Designing a nanobody against a DUF3630 family protein

The target was a DUF3630 family protein from Thalassotalea, or possibly one domain of it.

Target sequence: MKLTQINSHTVRLDLANQWDQEQALSLSQEILGKLGEHQVIETIAGADRFDCRFRFAEQDFVLHFEHYSESCWIEADDEFNELGIAPLLPVLIKR

The binder was a nanobody (VHH) of 113 residues.

Starting sequence: QVQLQESGGGLVQPGGSLRLSCAASGTISSLNVMGWYRQAPGKERELVASIIRDKYTYYAESVEGRFTISRDNVKNTLYLQMNSLKPEDTAMYYCRDFNTDSWGQGTQVTVSS

A model of the two together, with the target as the first chain:
Amino acid sequence: MKLTQINSHTVRLDLANQWDQEQALSLSQEILGKLGEHQVIETIAGADRFDCRFRFAEQDFVLHFEHYSESCWIEADDEFNELGIAPLLPVLIKR
Amino acid sequence: QVQLQESGGGLVQPGGSLRLSCAASGTISSLNVMGWYRQAPGKERELVASIIRDKYTYYAESVEGRFTISRDNVKNTLYLQMNSLKPEDTAMYYCRDFNTDSWGQGTQVTVSS
């Protein structure tokens, strides 16, 4: 898995393998498992998308999967999140 | 914006200890996510430890239990306490602020008898 930071609030995840909509839940659990302690707040699944809102280090984020573009990204989830995506970088990059 | 300066490196025998410091100056509002990296000769730079808001820490498996990251908000200084040092810990150590992607110049740690 490779990370590309798009801006201060968004990081794209380039997954090694192609995936389909049925795999989104298990992939989300694998990705969030890299964080250690976290809390899943909400999961929204649709026909061609999957969104998982979670809390990590007292900050809220949304992990997004979009099937048609095969896109996966994380956004910092609220207008008051001054740290943006930075808290995730050390634990997700691991390099 | 943020300027980082490491210190505290040096030559130490195996089993010894060192404490690295990273002094921050300039625009300090971005010091909430910081970390230490190291780079040994001929190897890629690797993350050693990180800290979020002085509370949430991460350690590389190779240093867990031996190294401790901490921060003094009054002094705006990041620390890495390194105990039970091994020859494989020999590297240039760098501090990083993740918000601004700022790096220090590095401090050399050499573990050798």

The site on the target combined a largely nonpolar helical patch (A86, P87, L89, P90 and V91) with strand residues F56 and Q59 and loop residues including A57, E58, E82 and L83. Residues are numbered sequentially along each chain, with no antibody numbering scheme. Every structure and outcome here was computed, and none was measured in an assay.

The first candidate carried N99S in CDR3. With this change in place, the binder was predicted to match the starting design. N99 had made a hydrogen bond to the backbone of target L83, whereas the shorter serine only grazed target A86. That bond apparently contributed little, and the starting design was retained.

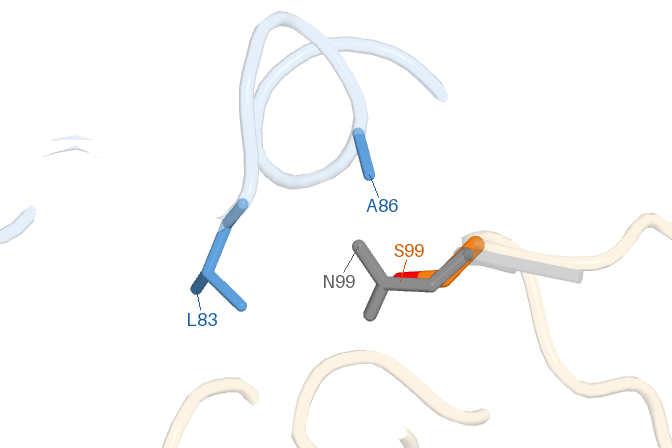
N99S near target L83 and A86, with the old side chain gray, the new one orange and target residues blue. In every panel, a dashed line is a polar contact in that particular model; a bond that most other predictions lack is treated as absent in the text.

The next candidate combined V33R in CDR1 with F98I in CDR3. Once these were introduced, the design became a far weaker binder in the prediction. V33 had rested against target A86, P87 and P90, and F98 against target L89 and P90, but the variant could not be placed reliably. A long, charged arginine is an awkward partner for a nonpolar patch, and isoleucine lacks the broad face of an aromatic ring. Either or both could have been responsible, and neither was kept.

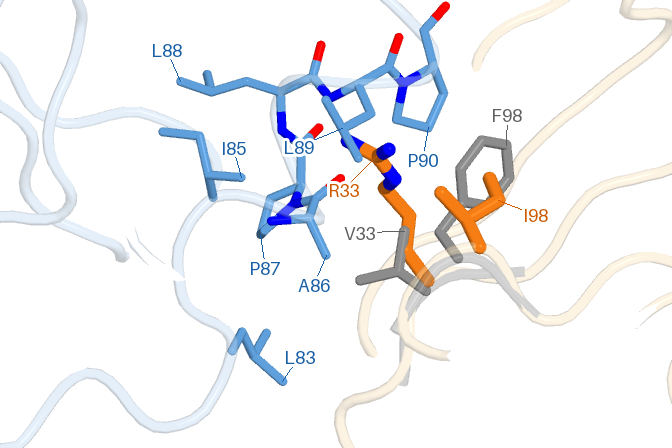
V33R and F98I laid onto the earlier design's pose, beside target L83, A86, P87, L89 and P90.

D54K in CDR2 was then tried with N99A, and modelled binding held steady. Binder position 54 made no lasting contact with either charge. The alanine gave up the hydrogen bond to target L83 and only brushed target A86, while binder I52 traded its contact with target A57 for one with P90. The pair was set aside.

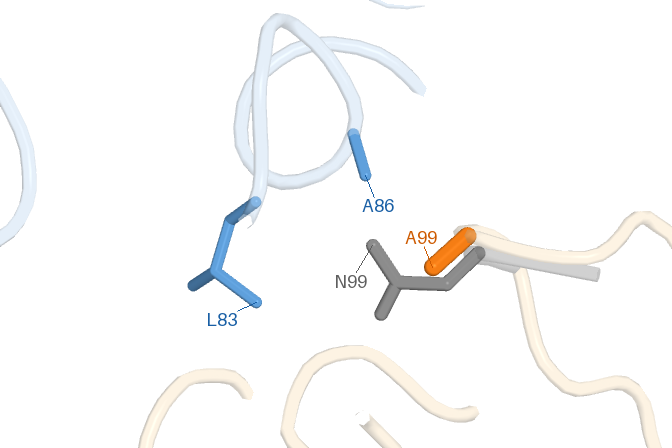
N99A with target L83 and A86.

With N99G in place, the binder was again predicted to match the starting design. Glycine has no side chain to reach the backbone of target L83, and it made only slight contact with target A86. This strengthened the inference that the asparagine was dispensable, but gave no reason to adopt glycine.

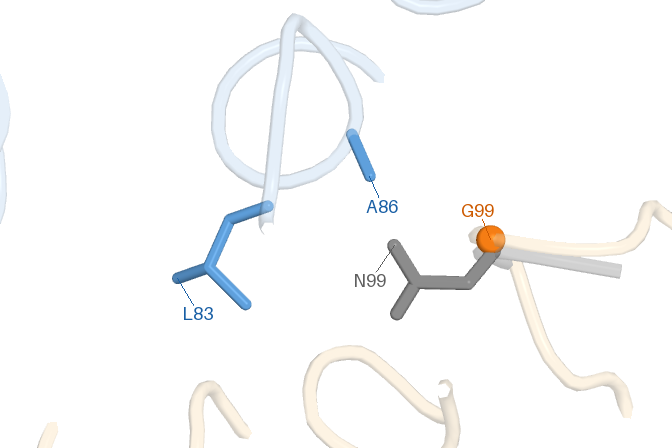
N99G with target L83 and A86.

Once Y58N was introduced in CDR2, the design became a tighter binder in the model. The tyrosine had lain against target V91 and K94, and the smaller asparagine kept only the V91 contact. A lost contact does not explain a gain, although the bulky ring may have hindered the fit nearby. This candidate became the best design so far.

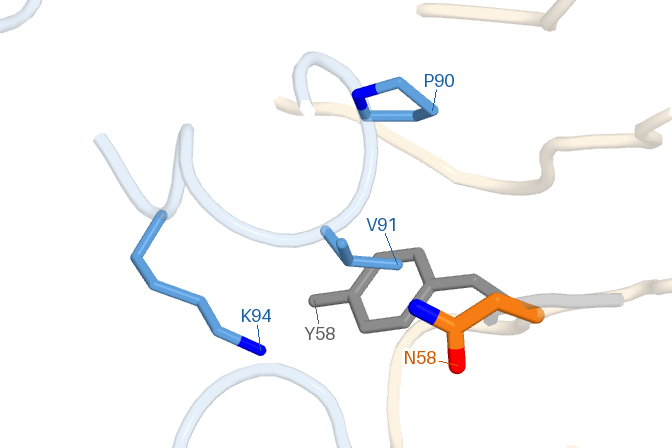
Y58N with target P90, V91 and K94.

N99S was tried on this new background, and predicted binding held steady. Here N99 already lacked its hydrogen bond and merely skimmed target E82, L83 and A86, while serine skimmed only A86. There was probably little to lose, and the asparagine stayed.

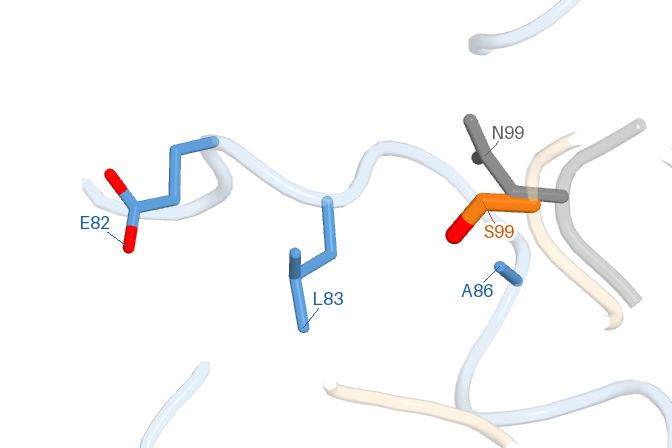
N99S with target E82, L83 and A86.

With S50L in place in CDR2, the binder was predicted to fall far short of the best design so far. The small serine had sat against target P90, and the leucine variant had no dependable docking position. Leucine suits proline chemically, so the likelier trouble was a lack of room. The change was dropped.

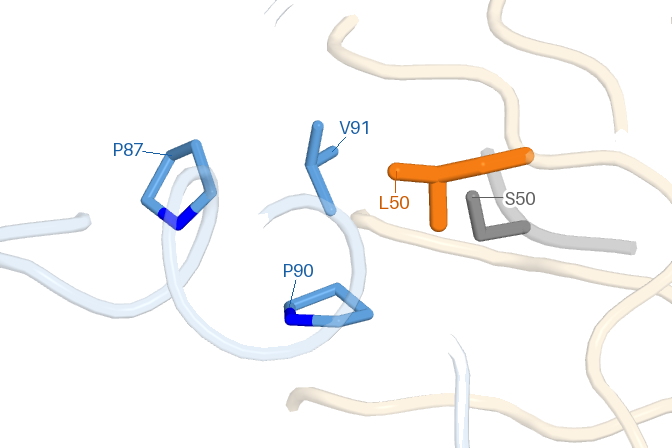
S50L with target P87, P90 and V91.

Once N99V was introduced, the design became a tighter predicted binder. Valine made the same faint contacts with target E82, L83 and A86 as asparagine, so the contacts did not account for the gain. A branched nonpolar side chain may suit the neighborhood of L83 and A86 better than a polar or very small one. The best design so far now carried Y58N and N99V.

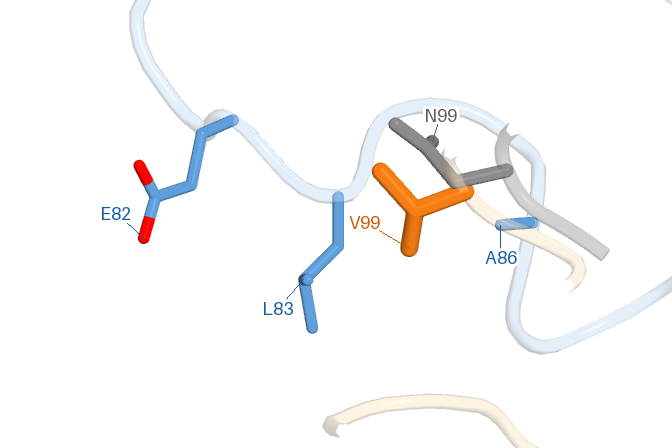
N99V with target E82, L83 and A86.

I28G was tried in CDR1, and binding held steady in the model. Neither isoleucine nor glycine made persistent contact with the target, which probably explains why a whole side chain could be removed without effect. The change was not adopted.

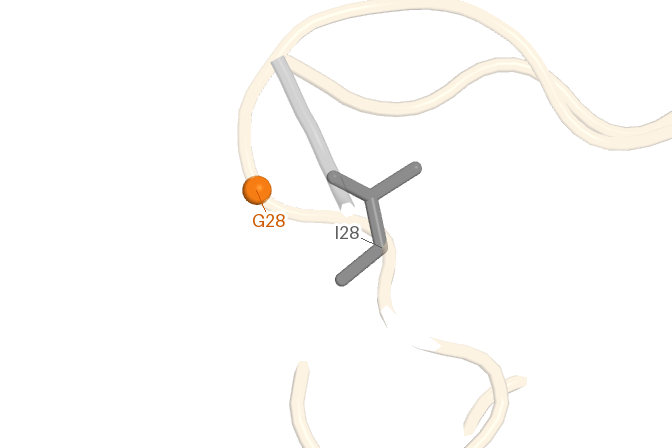
I28G, with no target residue close enough to be drawn.

With I52T in place in CDR2, the binder was predicted to perform far worse than the best design so far. I52 had nestled against target F56, A57 and P87, bridging separate stretches of the target chain, and the threonine variant could not be positioned with confidence. Threonine is also branched, but it is shorter and carries a hydroxyl, so this spot seemed to need the reach or nonpolar character of isoleucine. I52 was retained.

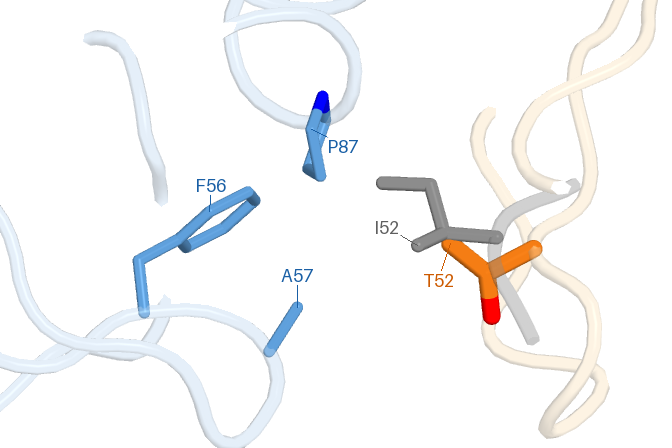
I52T laid onto the earlier design's pose, beside target F56, A57 and P87.

Once Y56E was introduced in CDR2, the design became a weaker binder by prediction. Binder Y56 had lain across target A57 and E58 and made a hydrogen bond to E58, whereas glutamate held no steady contact. The change removed the ring and brought a negative charge toward an acidic residue, and both could have hurt. It was discarded.

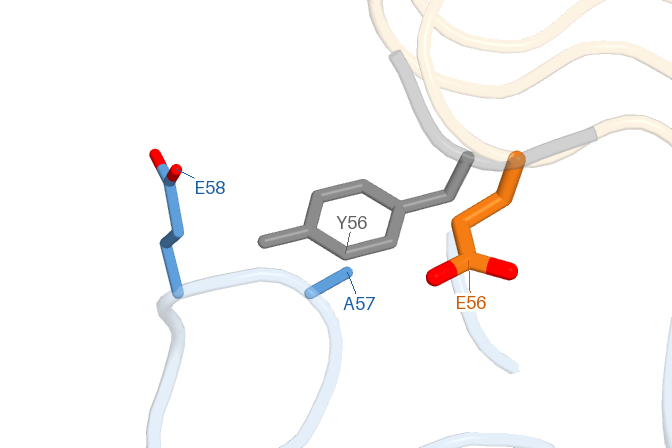
Y56E with target A57 and E58.

S50A was tried next, and computed binding held steady. Alanine met target P90 as serine had, and binder N58, whose contact with target V91 had become marginal, settled against it again. Taken with the leucine result, this suggested that small size mattered more at position 50 than the hydroxyl did. Serine stayed.

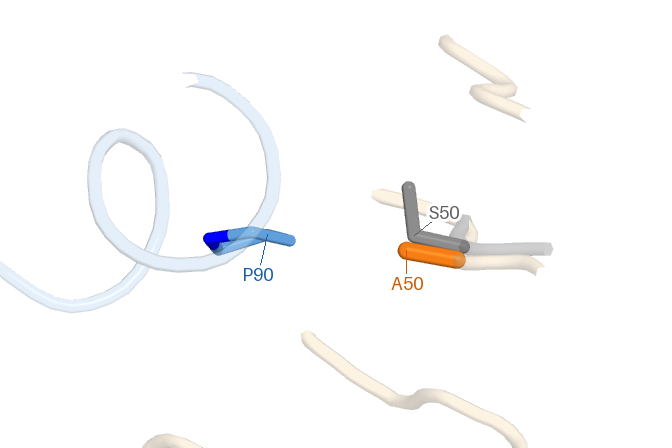
S50A with target P90.

With V33F in place, the binder was predicted to rank far below the best design so far. Valine had fitted against target A86, P87 and P90, while the phenylalanine variant yielded no trustworthy model of the complex. Since phenylalanine is also nonpolar, crowding was the likely cause. The earlier arginine might have been too large as well, although it was never tested alone. V33 was retained.

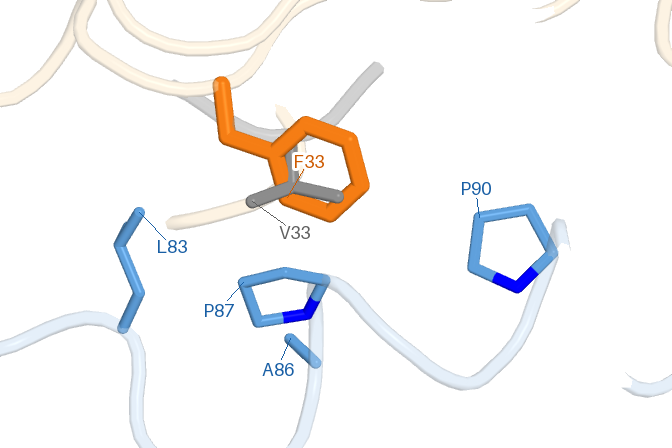
V33F with target L83, A86, P87 and P90.

Once N58L was introduced, the design became neither a tighter nor a weaker binder in the model. Binder N58 had only brushed target V91 and K94, and leucine made fuller contact with V91. Tyrosine had also touched V91, so this contact seemed to count for little in itself. Asparagine stayed.

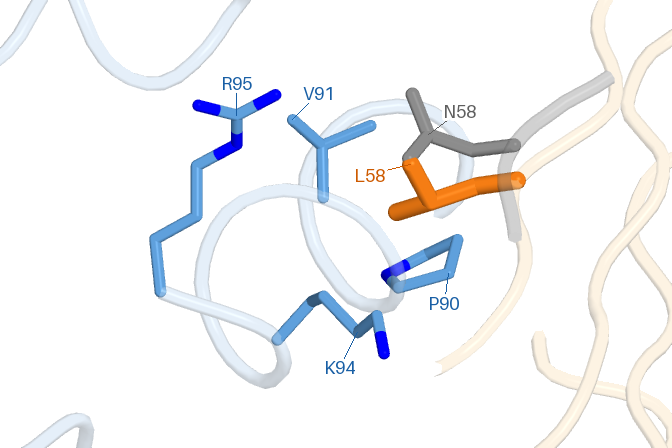
N58L with target P90, V91, K94 and R95.

K55R was tried in CDR2, and predicted binding held steady. Lysine and arginine each formed a salt bridge with target E58, so either positive side chain appeared to serve. The best design so far was unchanged.

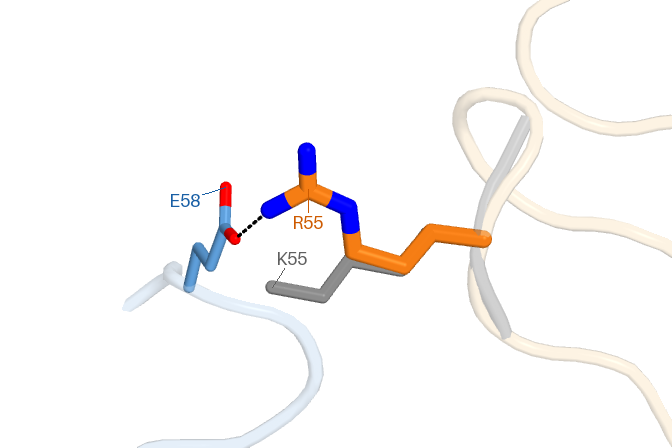
K55R with target E58.

With N32L in CDR1 and K55R in place together, the binder was predicted to outperform the best design so far. Leucine lay against target L83 as asparagine had, but offered it a nonpolar partner, and R55 preserved the salt bridge to target E58. Elsewhere, binder R53 gained contact with target E58, and binder V99 settled against target A86. Because K55R alone had been neutral on the same background, N32L probably drove the gain, though it might have needed the arginine. Both changes were carried forward.

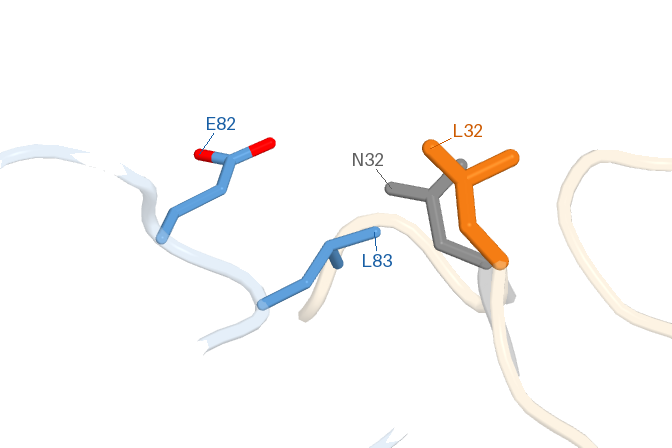
N32L with target E82 and L83.

Once Y56F was introduced, the design became a weaker binder in the prediction. The ring still rested on target A57 and E58, but the hydrogen bond to E58 disappeared with the hydroxyl, and binder R53 also lost its contact with that residue. Glutamate and phenylalanine had now both fallen short here, suggesting that the tyrosine's hydrogen bond mattered and that a ring alone was not enough. Y56 was retained.

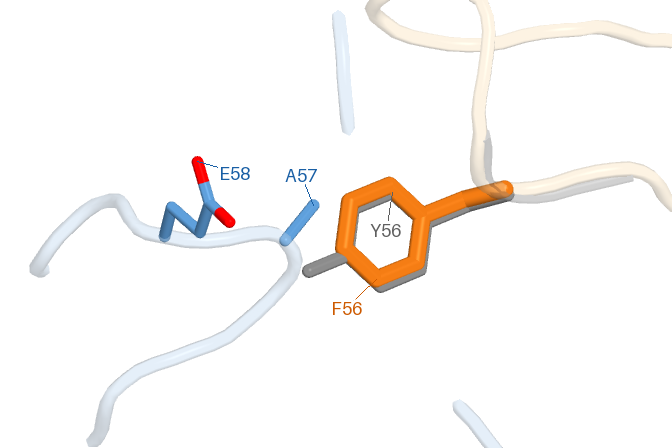
Y56F with target A57 and E58.

The best design overall carried N32L, K55R, Y58N and N99V. It was predicted to bind far better than the starting design, and its interface was modelled with confidence.

Final sequence: QVQLQESGGGLVQPGGSLRLSCAASGTISSLLVMGWYRQAPGKERELVASIIRDRYTNYAESVEGRFTISRDNVKNTLYLQMNSLKPEDTAMYYCRDFVTDSWGQGTQVTVSS

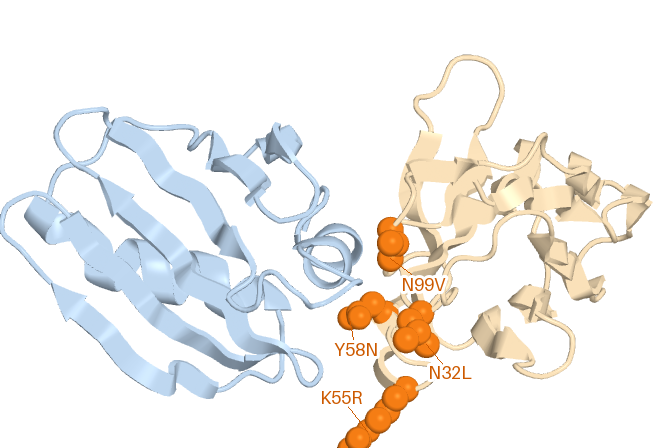
The whole final complex, with the target pale blue, the binder pale orange and the side chains that differ from the start as orange spheres.

For this target, the predictions favored a close, mostly nonpolar fit over the helical patch. Binder V33 and I52 appeared central, with a compact side chain at 33 and isoleucine at 52 reaching target F56, P87 and P90. Binder position 50 called for a small residue, serine or alanine, against target P90. Binder L47 and F98 also covered that proline, although their individual contributions were never isolated. Around target L83 and A86, the predictions favored valine at binder position 99 and probably leucine at 32.

Around target E58, they favored tyrosine at binder position 56 and accepted lysine or arginine at 55. Binder R53 added hydrogen bonds to target Q59 and the backbone of A57 in the final model, but was never varied. At binder position 58, asparagine or leucine was preferred to tyrosine, while positions 28 and 54 lay outside the interface. The predictions argued against adding bulk at binder positions 33 or 50, putting a shorter polar residue at 52, or giving up the hydrogen-bonding tyrosine at 56.